Substitutions in a nanobody directed at a Nitrosopumilus HPt domain-containing protein

Target, an HPt domain-containing protein from Nitrosopumilus sp.: MSDEFIKIATEEINEEISELDKLLSTCQNDANIFSSADKFQQHTHKIKGLSPMMGKEELDSFSAILDSLLKKMIGGMTINGIFNDMRDSVSLMKQSMSEPDCDLAEIKSRISKSLNNLK

Starting binder, a 126-residue nanobody (VHH), numbered sequentially along the chain: QVQLVESGGGLVQAGGSLRLSCAVSGRTFSTLTMGWFRQAPGKEREFVAGISSSGRITYVADSAKGRFTISRDNAKNSVYLQMDSLKPEDTALYYCAANPEGLLQIILDQGAVDYWGQGTQVTVSS

The site was helical and combined a hydrophobic patch (target F5, I8, A9, L50 and M53) with a series of glutamates and the polar pair H45 and K46. In the starting complex, the binder's CDR1 contacted target K46, CDR2 lay along the stretch from target E4 to E15, and CDR3 covered much of the patch while hydrogen bonding to target E12 and H45. All structures and effects on binding were computed predictions, not measurements.

Trial 1. S53W replaced a CDR2 serine that hydrogen bonded to target K46. Introduced into the starting binder, it was a predicted improvement for binding, and the variant became the current lead. The tryptophan lay against target E15, E16, E19 and K46 and hydrogen bonded to E16, while binder P100 gained a backbone hydrogen bond to target K46. The indole probably suited these long side chains by offering both a broad surface and a hydrogen bond donor.

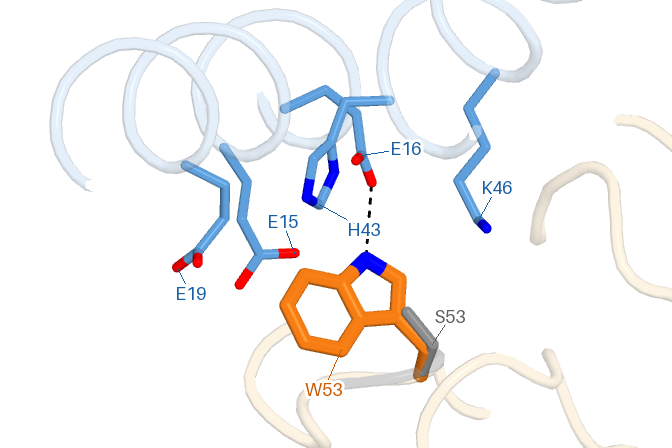
S53W, with the old side chain in gray, the new one in orange, and target E15, E16, E19, H43 and K46 in blue. Each close-up shows one of several predicted models, with close polar atoms joined by dashes; the text counts only contacts that most of the models share.

Trial 2. I57R/G102R/L104V altered an isoleucine resting on target E11 and E12, a glycine grazing E12, and a leucine that contacted target M1, F5, A9 and M53 and made a backbone hydrogen bond to E12. With these substitutions, the prediction was far looser binding. The variant could not be placed reliably on the target, and no single change could be blamed.

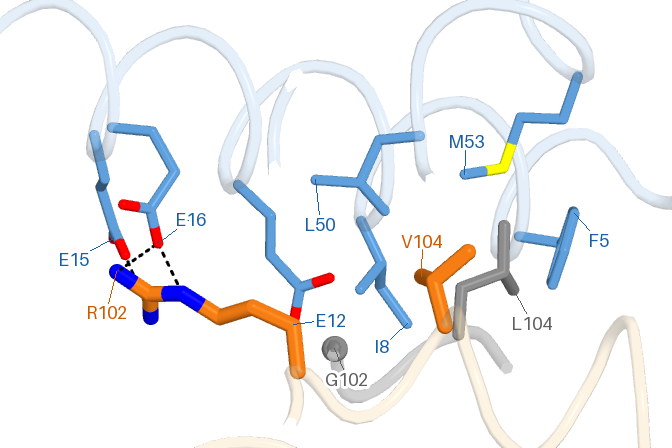
L104V and G102R near target F5, I8, E12, E16 and M53.

Trial 3. Q105L replaced a CDR3 glutamine that, in the current lead, lay against target L50 and M53. For this substitution, computed binding was much lower. The leucine additionally reached target F5, I8 and A9 and formed a backbone hydrogen bond to E12. Elsewhere, binder T31 and W53 lost contact with target K46, W53 left target E15, and binder D62 approached the like-charged target E4. The interface appeared to have shifted, but the contacts did not clearly explain so large a loss.

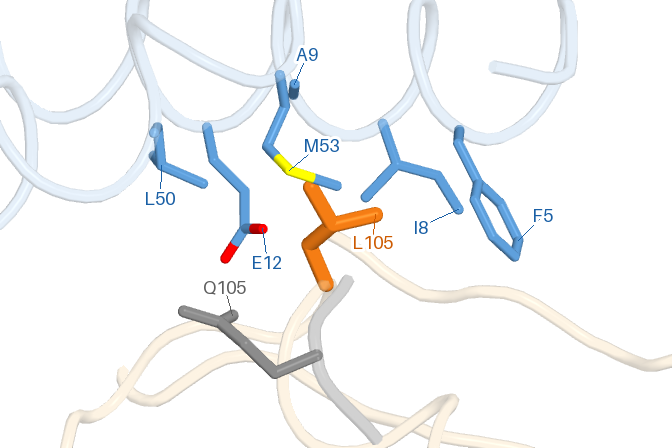
Q105L among target F5, I8, A9, E12, L50 and M53, with the old binder overlaid on the new pose.

Trial 4. I57R/P100A/Q105F changed the isoleucine beside target E11 and E12, the proline whose backbone bonded to target K46, and the glutamine on target L50 and M53. The variant was predicted to be a far worse binder than the current lead. No dependable complex emerged, leaving the individual effects unresolved.

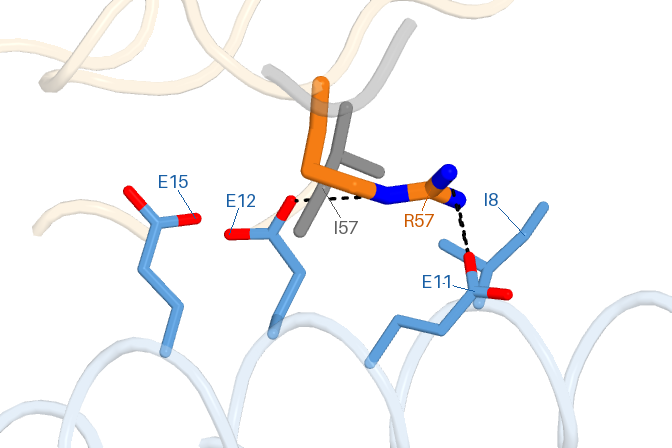
I57R beside target I8, E11, E12 and E15.

Trial 5. I106R replaced a CDR3 isoleucine that had no consistent target contact. In this binder, it was a large setback for modelled binding. The arginine only brushed target G49, while binder T31 and W53 lost target K46 and W53 also lost target E15. The isoleucine may have supported the loop's shape in a way that a charged residue could not.

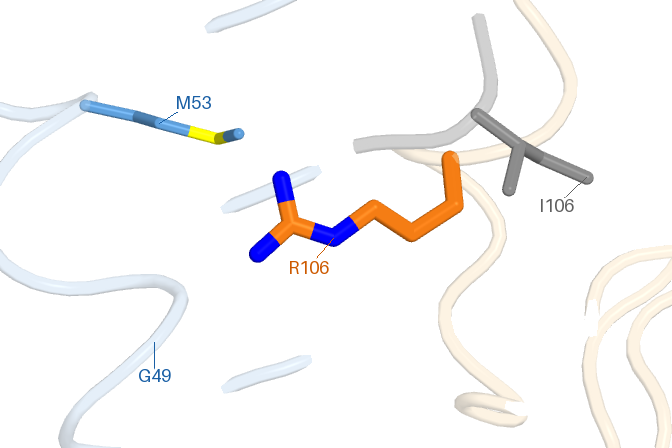
I106R near target G49 and M53.

Trial 6. I57V shortened the CDR2 side chain lying on target E11 and E12. Once it was introduced, looser binding was predicted. The valine touched target I8 and E11 but no longer E12, and contact with target M1 passed from binder L104 to L108. Isoleucine's extra carbon probably helped it span the aliphatic parts of the neighbouring glutamates.

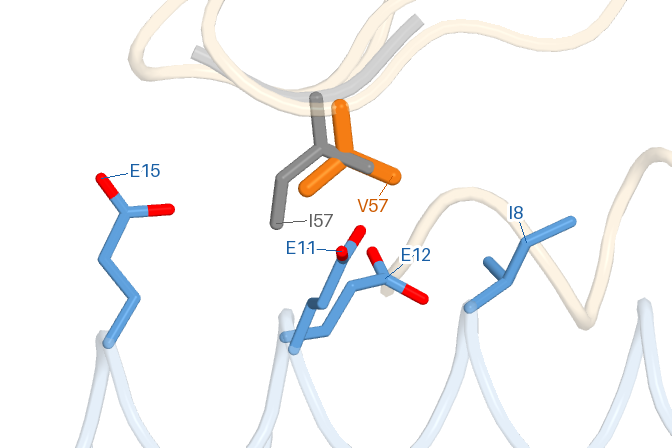
I57V with target I8, E11, E12 and E15.

Trial 7. S54T/E101S/L104V altered a serine hydrogen bonded to target E15, a glutamate that lay against and bonded to target H45, and the leucine on the hydrophobic patch. For this combination, expected binding was much lower. The binder's position was uncertain, so lost polar contacts could not be distinguished from poorer packing as the cause.

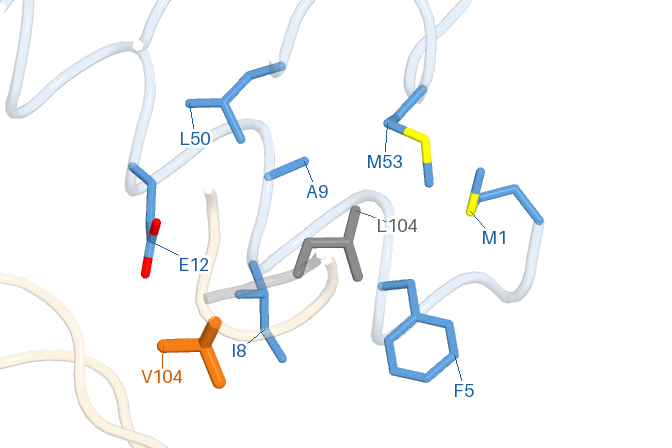
L104V among target M1, F5, A9, E12 and M53.

Trial 8. T31V/I57Y/E101P changed a CDR1 threonine with a backbone hydrogen bond to target K46, the isoleucine on target E11 and E12, and the partner of target H45. The variant was modelled as a much poorer binder than the current lead and had no well-defined placement. A bulky tyrosine or a backbone-restricting proline might have been responsible, but neither was tested alone.

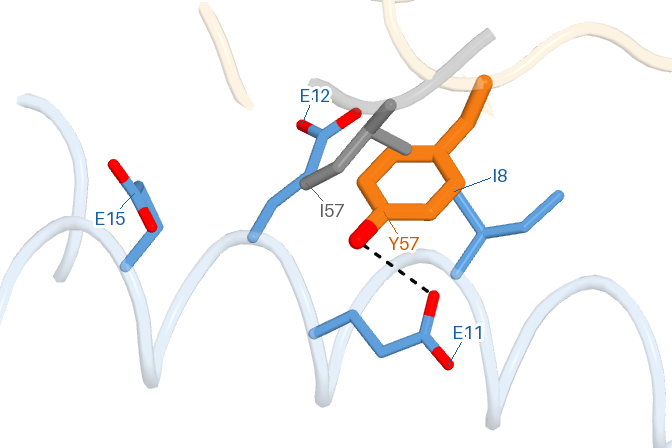
I57Y next to target I8, E11, E12 and E15.

Trial 9. L104W enlarged the CDR3 residue contacting target M1, F5, A9 and M53. Introduced alone, it was a major predicted setback for binding. No reliable arrangement of the two proteins was found. The indole was plausibly too large to fit while preserving this position's backbone hydrogen bond to target E12.

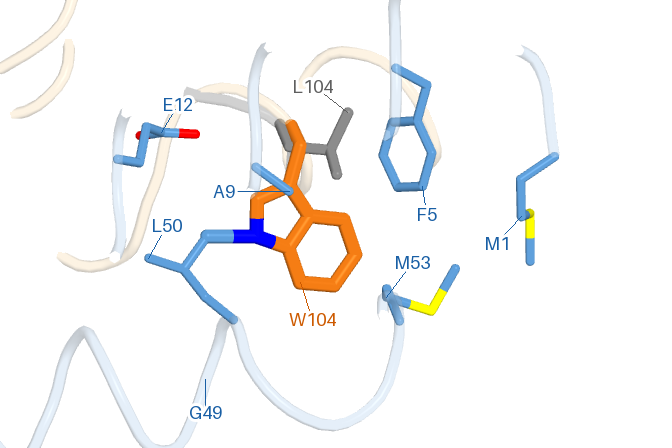
L104W among target M1, F5, A9, E12, L50 and M53.

Trial 10. Y59D replaced a CDR2 tyrosine lying across target E4, F5 and I8. With this change, the computed result was far looser binding. Although the new contacts could not be established, aspartate presumably gave up the ring's packing and brought a negative charge toward target E4.

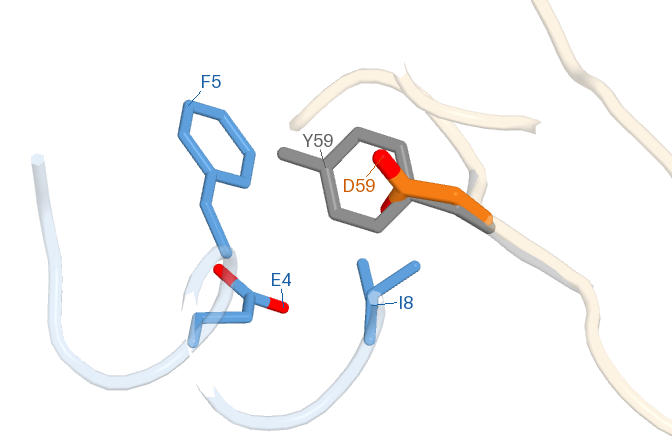
Y59D overlaid on the earlier design's pose, with target E4, F5 and I8.

Trial 11. G102D added an acidic side chain where glycine had only grazed target E12. For G102D, predicted binding was lower. The aspartate touched target K46 and L50 but sat close to target E12 and E16, suggesting charge repulsion. Binder T31, W53 and P100 also lost their contacts with target K46.

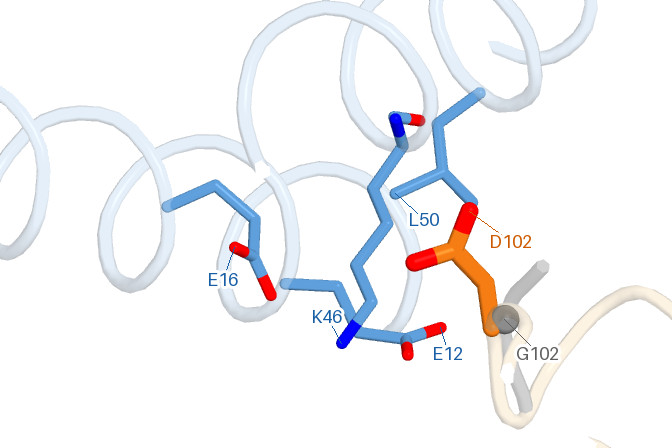
G102D with target E12, E16, K46 and L50.

Trial 12. T31D replaced the threonine whose backbone bonded to target K46. The variant was predicted to be about as good a binder as the current lead and was not carried forward. Aspartate kept the same bond, probably because a backbone interaction depends little on the side chain.

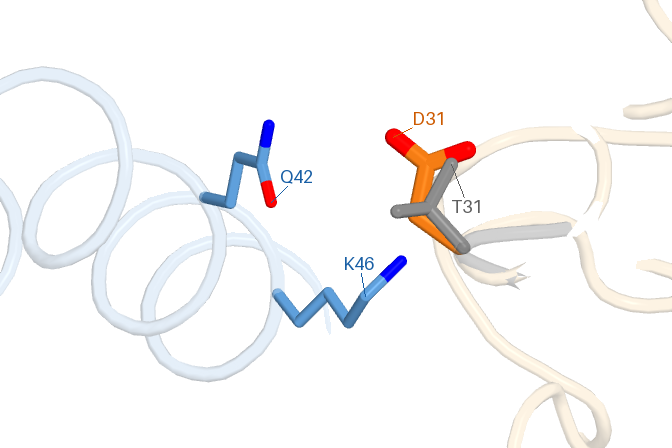
T31D near target Q42 and K46.

Trial 13. T58S/Q105L/L108F changed a CDR2 threonine without a persistent target contact, the glutamine on target L50 and M53, and a leucine on target F5 and M53. Together, the substitutions were a large setback for computed binding, and the complex was poorly defined. Q105L alone had already been costly, so the effects of the other two remained unknown.

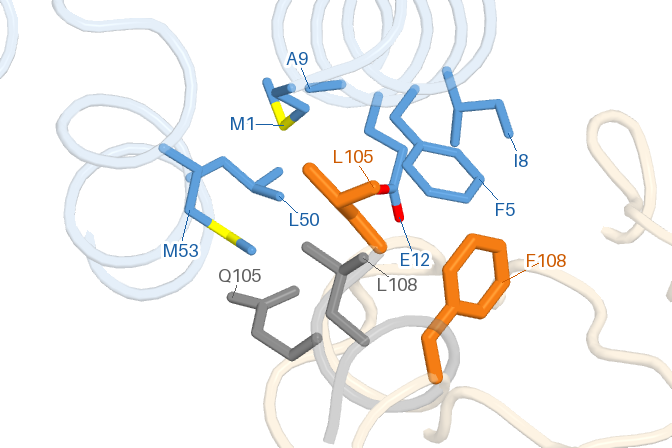
Q105L and L108F overlaid on the earlier design's pose, with target F5, I8, L50 and M53.

Trial 14. G102H/L103R/L104Y replaced the glycine near target E12 and both leucines whose backbones bonded to it, the second of which also covered the hydrophobic patch. When these were introduced, much looser binding was predicted, with no trustworthy placement. Three consecutive larger residues may have crowded this part of CDR3.

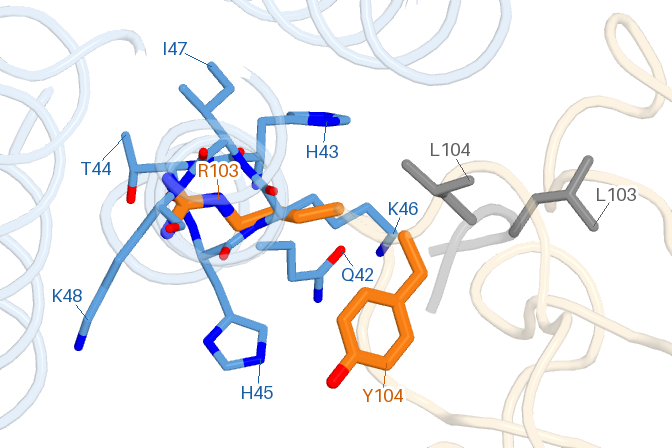
L104Y and L103R overlaid on the earlier design's pose, with target Q42 through K48.

Trial 15. G102S put a small, uncharged side chain on the glycine beside target E12. For this substitution, modelled binding was roughly steady, and the current lead was retained. The serine rested on target L50, and the same contacts with target K46 disappeared as with G102D. The aspartate's penalty therefore probably arose from its charge or size, rather than from those losses or a strict need for glycine.

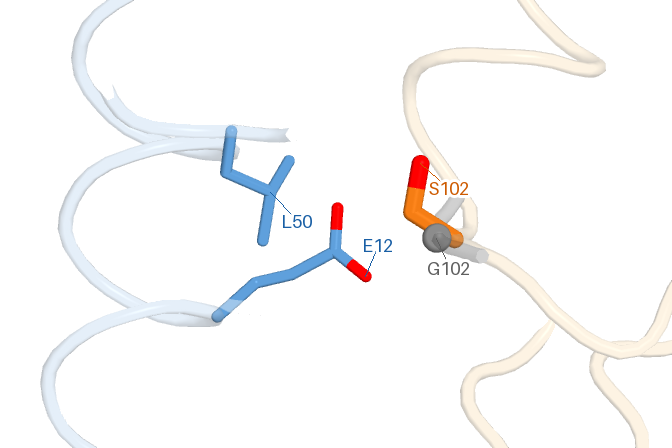
G102S with target E12 and L50.

Trial 16. T33A/S52N/Q105L altered a CDR1 threonine with no stable target contact, a CDR2 serine that scarcely reached target E15, and the glutamine on target L50 and M53. The variant was predicted to be a better binder than the current lead and replaced it. Binder N52 hydrogen bonded to target E15, against which binder R56 and I57 now packed, while A33 made no regular contact. Binder L105 spanned the hydrophobic patch and bonded through its backbone to target E12, and binder T31 and W53 lost contacts, all as in trial 3. The opposite outcome suggested that S52N, T33A or both made this arrangement favorable, perhaps by anchoring CDR2 or easing loop packing.

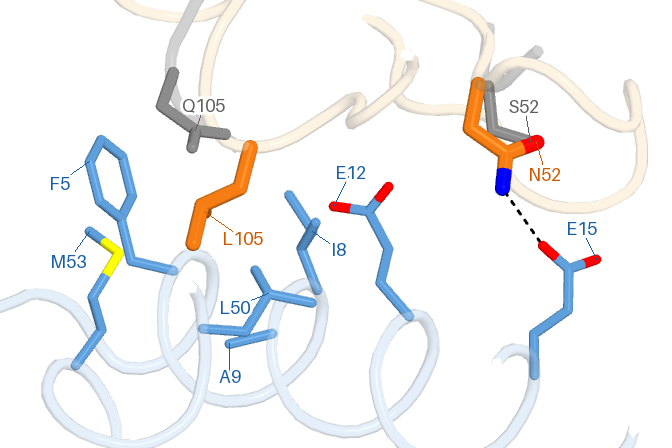
Q105L and S52N with target F5, I8, E12, E15 and M53, the old binder overlaid on the new pose.

The best design carried T33A/S52N/W53 in CDR1 and CDR2, the tryptophan retained from S53W, together with Q105L in CDR3, and was predicted to bind far better than the starting nanobody: QVQLVESGGGLVQAGGSLRLSCAVSGRTFSTLAMGWFRQAPGKEREFVAGINWSGRITYVADSAKGRFTISRDNAKNSVYLQMDSLKPEDTALYYCAANPEGLLLIILDQGAVDYWGQGTQVTVSS

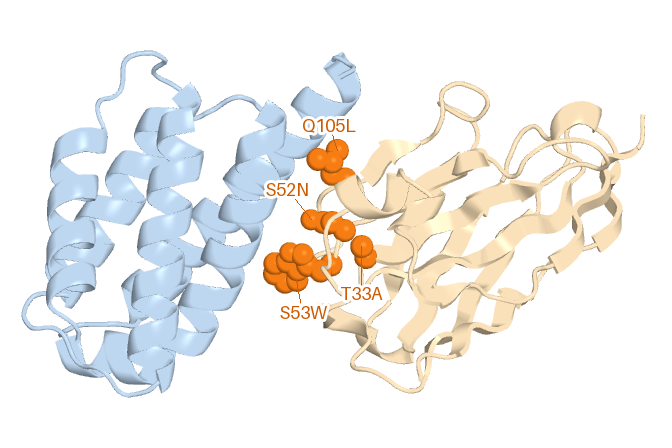
The final complex, with the target in pale blue, the binder in pale orange, and side chains differing from the start as orange spheres.

Overall, the predictions favored hydrogen bond donors and broad side chains along the target's glutamates. Binder N52 and S54 bonded to target E15, binder R56 formed salt bridges with target E15 and E19, and binder W53 engaged target E16 and E19. Isoleucine was preferred to valine at binder position 57, and tyrosine to aspartate at 59. On the hydrophobic patch, the favored design placed leucines at binder positions 103, 104, 105 and 108, with the backbones of 104 and 105 bonded to target E12 and nearby binder E101 bonded to target H45. Leucine at 105 was favored only alongside T33A/S52N.

The predictions tolerated aspartate at binder position 31 and serine at 102. They argued against acidic residues near the target's glutamates at binder positions 59 and 102, tryptophan at 104, and arginine at 106, a position that mattered despite having little direct contact with the target.